Nanobody variants against the ubiquinone biosynthesis accessory factor UbiJ

The site considered here on UbiJ, from Pseudomonadota, posed a mixed chemical problem. Acidic and basic side chains lay close to hydrophobic ones, across helices and adjoining loops, so a binder had to cover nonpolar surface without burying charges that lacked a partner.

Target sequence: MKTNPQPSRAVALMEITARAVLASREGVVGFADRVADIYLTTVPVDQQRVKFRPMVGDIQQISAAQKANRQTVDRLIKGEVLSFPIDLEDAWVLALPEPHQADALRMLSGRLGLLPAKARSPREAMESVADATRAYADFIARMAPIMADGVIDSRDQPYLKPALTELADLQAALASLQAQLTAALPGEGGKVIPMRGAA

Starting nanobody: QVQLAESGGGLVQPGGSLRLSCSASGGFFNFWRIGWYRQAPGKQRELVASIVSIPGDTTNYADSVKGRFTISRDNVEKRVYLEMNNLKPEDTAVYYCNARDFDGNYWGQGTQVTVSS

Residues are numbered sequentially along each chain, not by an antibody convention. Every structure and binding outcome here was computed, and none was measured.

In the starting model, the nanobody's Arg33 formed a salt bridge with the target's Asp37, and its Arg100 paired with Glu26 and Asp33. Its Trp32 and Phe102 lay against the target's Arg34, CDR2 covered the stretch from Asp37 to Thr41, and the framework met the target between Gly57 and Gln60. Each variant was built on, and compared with, the best design so far, called the incumbent.

Variant 1. Binding was evaluated for W32Y+I54Y, which was predicted to hurt it. Trp32 in CDR1 had rested against the target's Arg34, and Ile54 in CDR2 against the target's Ile38 and Leu94. The variant could not be placed reliably. A large, hydroxyl-bearing ring may have suited that aliphatic patch poorly, but either change could have been responsible.

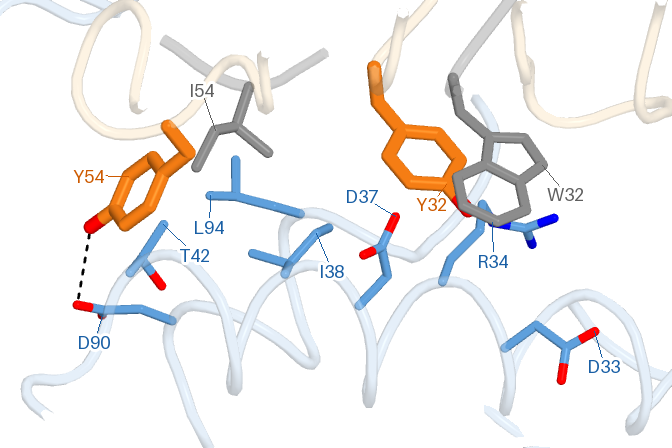
W32Y+I54Y near the target's Arg34, Ile38 and Leu94, with old side chains in gray, new ones in orange and target residues in blue. In every panel, a dashed line is a polar contact in that particular model; the text goes by what most predictions agree on, which may be fewer bonds.

Variant 2. All told, the F102V variant was predicted to bind far more weakly. Phe102 in CDR3 had lain against the target's Arg34 and Pro97, and with valine there the model found no dependable binding mode. An aromatic face can stack on both arginine and proline, which a short, branched side chain probably could not replicate.

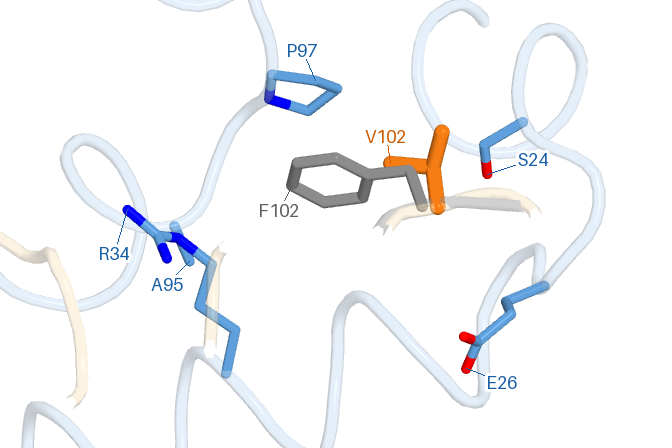
F102V overlaid on the incumbent's pose, near the target's Arg34, Ala95 and Pro97.

Variant 3. Once S53R+D103G was made, the modelled grip was far looser than the incumbent's. Ser53 in CDR2 had made no consistent contact, and Asp103 in CDR3 had only grazed the target's Arg25 and Glu26. Those contacts did not explain why the variant lacked a credible pose, although added positive charge or altered loop shape might have contributed.

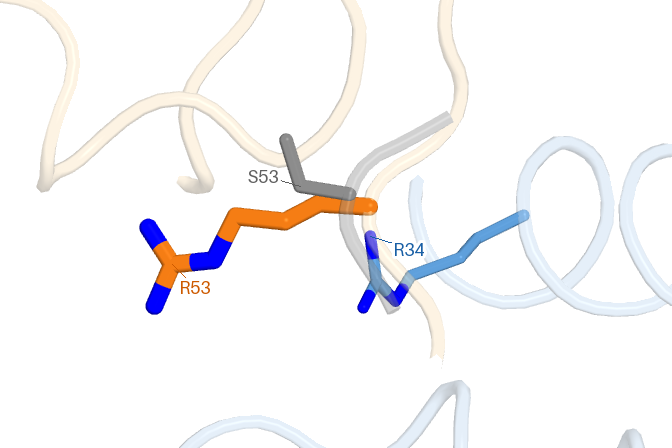
S53R overlaid on the incumbent's pose, near the target's Arg34.

Variant 4. The T58K change improved predicted binding. Thr58 in CDR2 had touched the target's Thr41, whereas lysine reached both Thr41 and Thr42. No salt bridge appeared, so the benefit plausibly came from the longer side chain covering more surface. This variant became the incumbent.

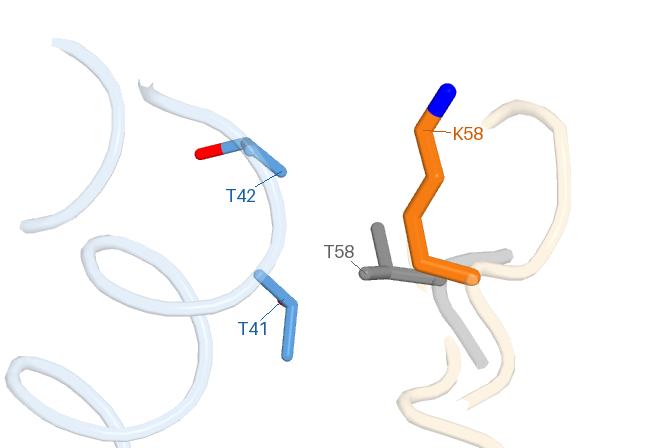
T58K beside the target's Thr41 and Thr42.

Variant 5. Overall, W32F+R33M+D57Y+F102W was expected to bind far more weakly. Methionine could not maintain Arg33's salt bridge with the target's Asp37, and both aromatic residues against the target's Arg34 changed size. The binder's Asp57, in CDR2, had shown no regular contact. No trustworthy complex emerged, and the loss could not be assigned to any one change.

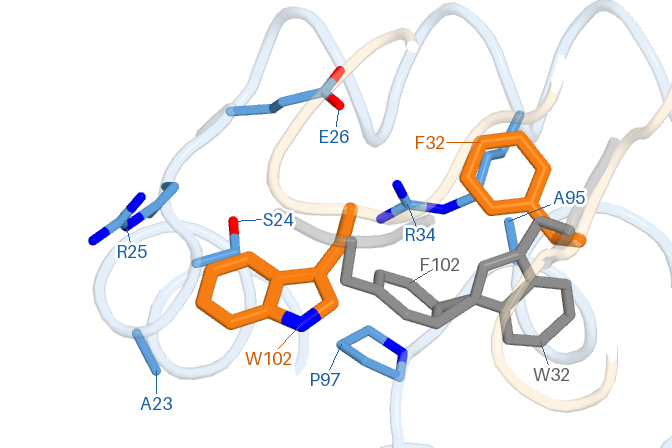
F102W and W32F overlaid on the incumbent's pose, near the target's Glu26, Arg34 and Pro97.

Variant 6. With G56H+D103T in place, the computed hold was far looser than the incumbent's. Gly56 in CDR2 had not engaged the target and Asp103 had scarcely done so, yet the variant's placement became uncertain. The contacts offered no explanation, though glycine can allow loop geometry that other residues resist.

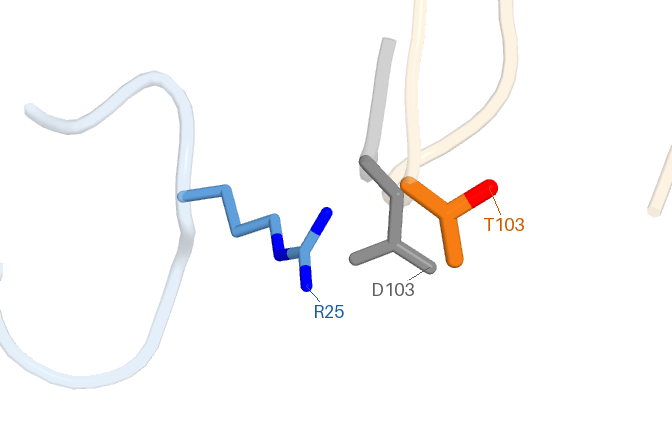
D103T overlaid on the incumbent's pose, near the target's Arg25.

Variant 7. Binding was evaluated for R33Y+R100Y, which hurt it greatly in the prediction. Arg33 had paired with the target's Asp37, and Arg100 with its Glu26 and Asp33. Tyrosine at 100 removed a positive charge close to the target's Arg70, but neither tyrosine could form a salt bridge, and no convincing pose remained. Lost charge pairing probably outweighed any relief from repulsion.

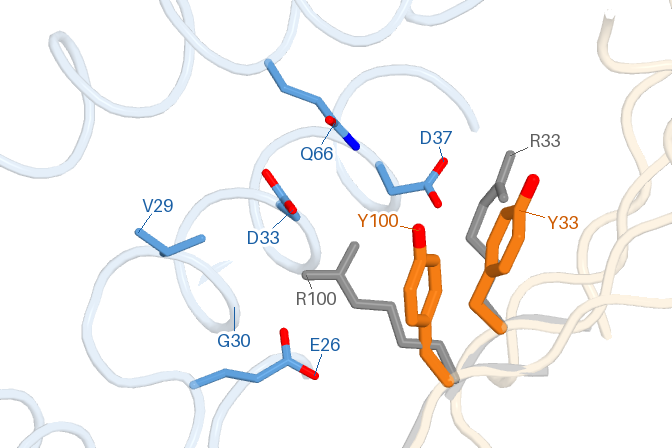
R100Y+R33Y overlaid on the incumbent's pose, near the target's Glu26, Asp33 and Asp37.

Variant 8. All told, the F29D+I54V variant was predicted to bind far more strongly. Position 29 in CDR1 made no lasting contact before or after, and Val54 kept isoleucine's contacts with the target's Ile38 and Leu94. The binder's Trp32 gained contact with the target's Asp33, and its Pro55 with Leu94. The smaller valine may have let the loops settle closer, but Asp29 could also have acted indirectly. Both changes were carried into the new incumbent.

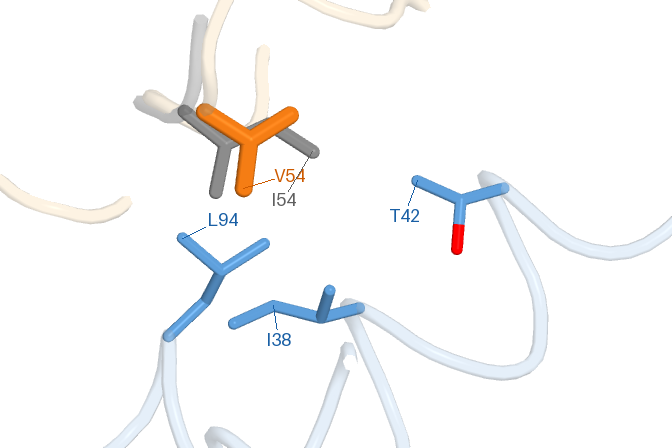
I54V near the target's Ile38, Thr42 and Leu94.

Variant 9. Once V52L was made, the binder was expected to grip about as tightly as the incumbent. Val52 in CDR2 had touched the target's Ile38, and leucine extended this to Asp37 and Thr41. However, the binder's Trp32 lost its contact with the target's Asp33, so gain and loss may have cancelled. The change was not kept.

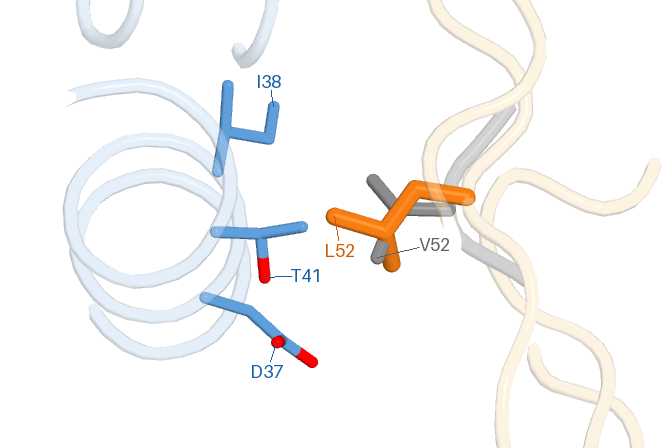
V52L beside the target's Asp37, Ile38 and Thr41.

Variant 10. The D101F change sharply reduced predicted binding. Asp101 in CDR3 had only brushed the target's Glu26, and phenylalanine found no stable partner. Elsewhere, the binder's Arg100 lost its salt bridge to Glu26, while framework residues Arg45 and Glu46 lost their packing against the target's Ile59 and Asp58, respectively. These scattered losses suggested that Asp101 helped to position CDR3 and, through it, the wider interface.

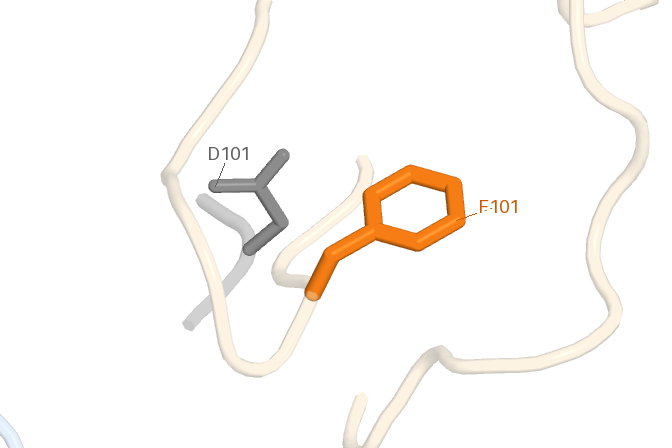
D101F, with no target residue close enough to be drawn.

Variant 11. Overall, V52H+F102Q was expected to bind far more weakly. Polar side chains replaced Val52, against the target's Ile38, and Phe102, against its Arg34 and Pro97, and the model could not settle on a complex. The result agreed with a need for the ring at 102, although histidine may have added a cost.

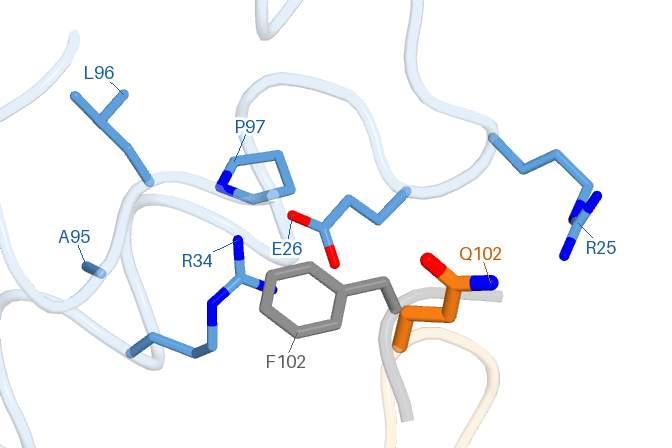
F102Q near the target's Glu26, Arg34 and Pro97.

Variant 12. With V52K+K58N in place, the modelled grip was far looser than the incumbent's. Lysine brought a charge to the position that had touched the target's Ile38, while asparagine shortened the side chain that had reached its Thr42. The resulting pose was unreliable. Either change could have been costly, and the target's nearby Asp37 apparently did not compensate.

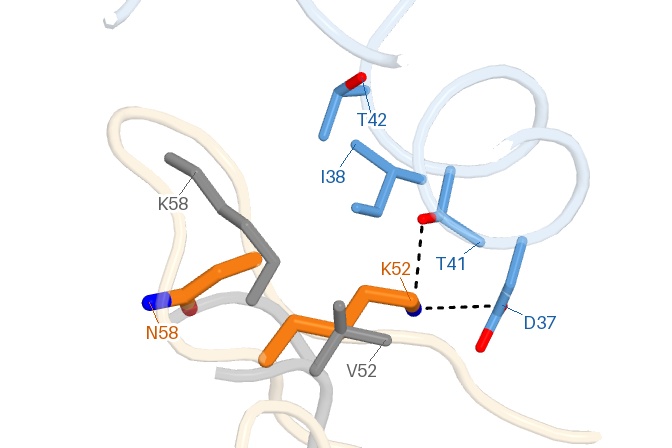
V52K+K58N near the target's Asp37, Ile38, Thr41 and Thr42.

Variant 13. Binding was evaluated for F102G, which was predicted to hurt it severely. The ring's packing against the target's Arg34 and Pro97 gave way to glancing contacts with Glu26 and Arg34. Like valine, glycine was tested alone here, strengthening the inference that the phenyl ring was an anchor.

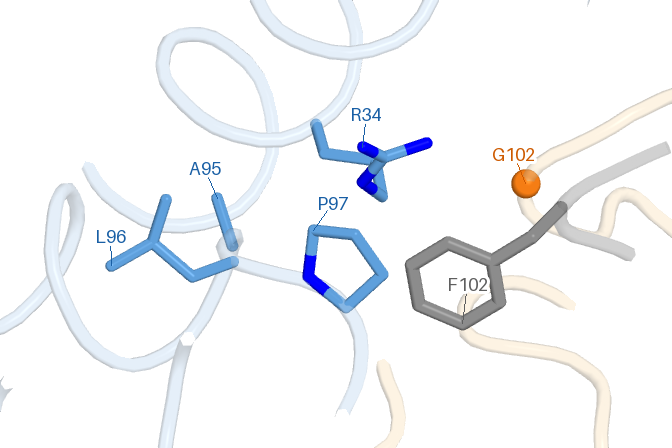
F102G near the target's Arg34, Ala95, Leu96 and Pro97.

Variant 14. All told, the R100H variant bound more weakly in the prediction. Arginine's salt bridges to the target's Glu26 and Asp33 vanished, histidine made no persistent contact, and the binder's Trp32 also lost touch with Asp33. Being shorter and mostly uncharged at neutral pH, histidine probably could neither reach nor complement these acids.

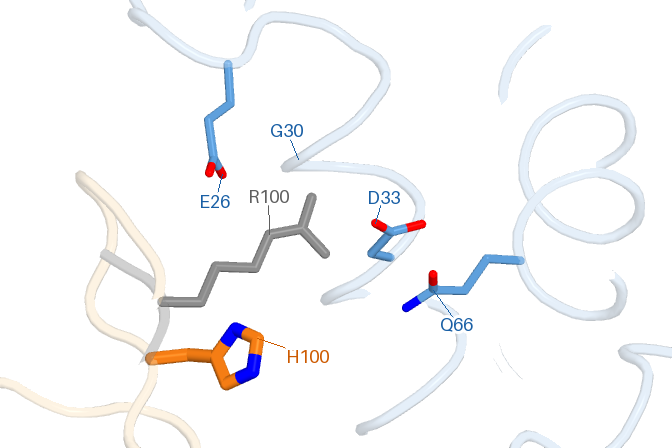
R100H near the target's Glu26, Gly30, Asp33 and Gln66.

Variant 15. Once V52I+V54L+R100I+D103E was made, the computed grip was far looser than the incumbent's. Ile52 spread across the target's Asp37, Ile38 and Thr41, but Leu54 kept only Leu94, Ile100 lost arginine's salt bridges, and Glu103 merely skimmed Arg25. The contacts of the binder's Trp32 with Asp33 and of its Pro55 with Leu94 also disappeared. Losing Arg100 was a likely contributor, though not isolated here.

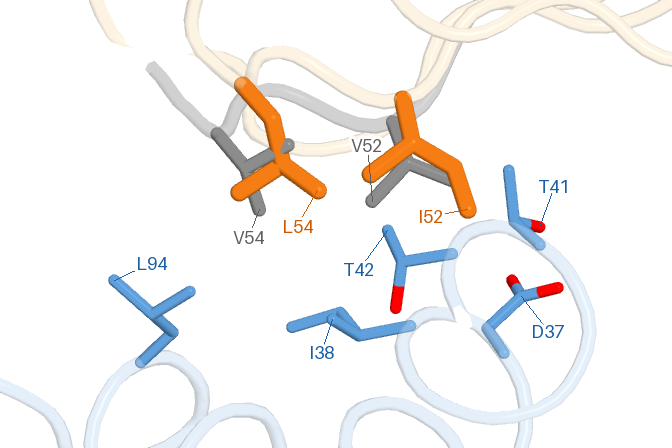
V52I and V54L near the target's Asp37, Ile38, Thr41 and Leu94.

Variant 16. The R33K+I34L+V52L+P55L combination improved predicted binding. Lys33 preserved the salt bridge with the target's Asp37 and also lay against that residue, while position 34 in CDR1 stayed out of the interface. Leu52 covered the target's Asp37, Ile38 and Thr41, Leu55 kept proline's contact with Leu94, and the binder's Lys58 regained Thr41, which it had ceased to touch. Since V52L alone had been neutral, the gain presumably needed at least one other change. All four entered the new incumbent.

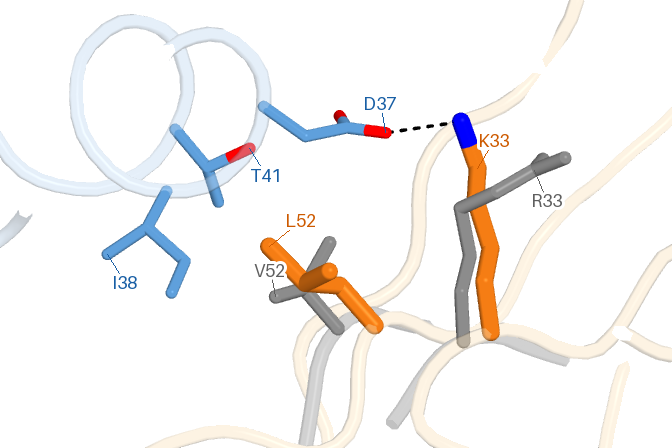
V52L and R33K beside the target's Asp37, Ile38 and Thr41.

Variant 17. Overall, the D103E variant was expected to bind about the same as the incumbent. Aspartate had grazed the target's Arg25 and Glu26, whereas the longer glutamate rested against Arg25 without forming a salt bridge. This contact seemed to add little, and the change was not kept.

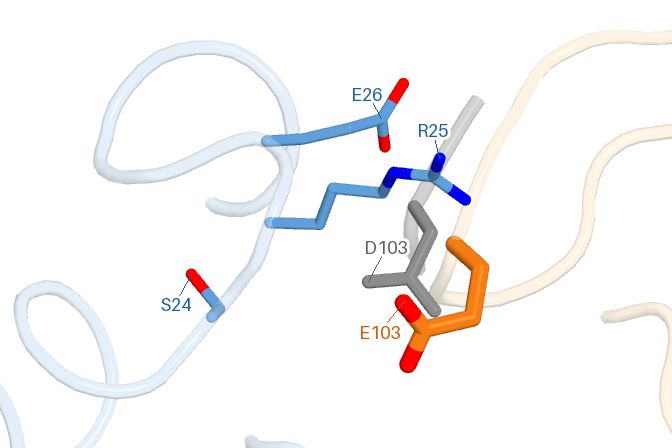
D103E near the target's Ser24, Arg25 and Glu26.

The best design was variant 16, which carried F29D+R33K+I34L+V52L+I54V+P55L+T58K. It had a confidently modelled interface and was predicted to bind far better than the starting nanobody.

Final sequence: QVQLAESGGGLVQPGGSLRLSCSASGGFDNFWKLGWYRQAPGKQRELVASILSVLGDKTNYADSVKGRFTISRDNVEKRVYLEMNNLKPEDTAVYYCNARDFDGNYWGQGTQVTVSS

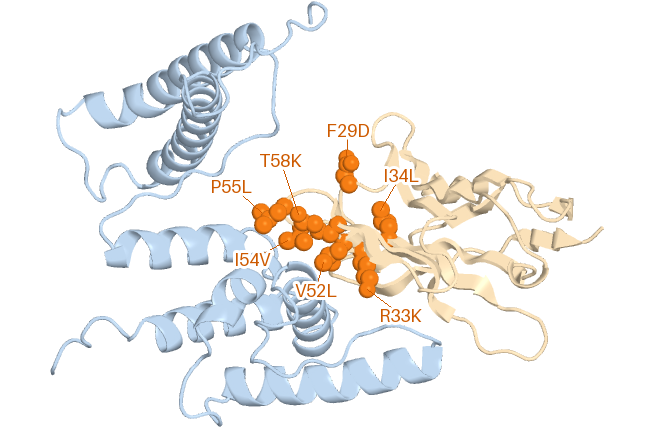
The final complex, with the target in pale blue, the binder in pale orange and side chains that differ from the start as orange spheres.

For this target, the predictions favored positive charges facing the acidic residues: arginine at binder position 100 for Glu26 and Asp33, and lysine or arginine at 33 for Asp37. They favored phenylalanine at 102 against the target's Arg34 and Pro97, with Trp32 retained alongside. In CDR2, they favored aliphatic side chains over the target's Ile38 and Leu94, namely valine or leucine at 52, valine at 54 and leucine or proline at 55, together with Lys58 reaching Thr41. The framework, never varied, completed the interface through backbone hydrogen bonds from Arg45 to the target's Ile59 and from Leu47 to its Gly57, with Tyr37 and Trp107 also covering Ile59.

The predictions most clearly disfavored shrinking Phe102, removing the charge of Arg100, and replacing Asp101 with phenylalanine, even though that aspartate hardly met the target. Polar residues at 52, larger residues at 54 and uncharged residues at 33 or 103 also fared poorly, but only in combination with other changes, so those cautions were less certain.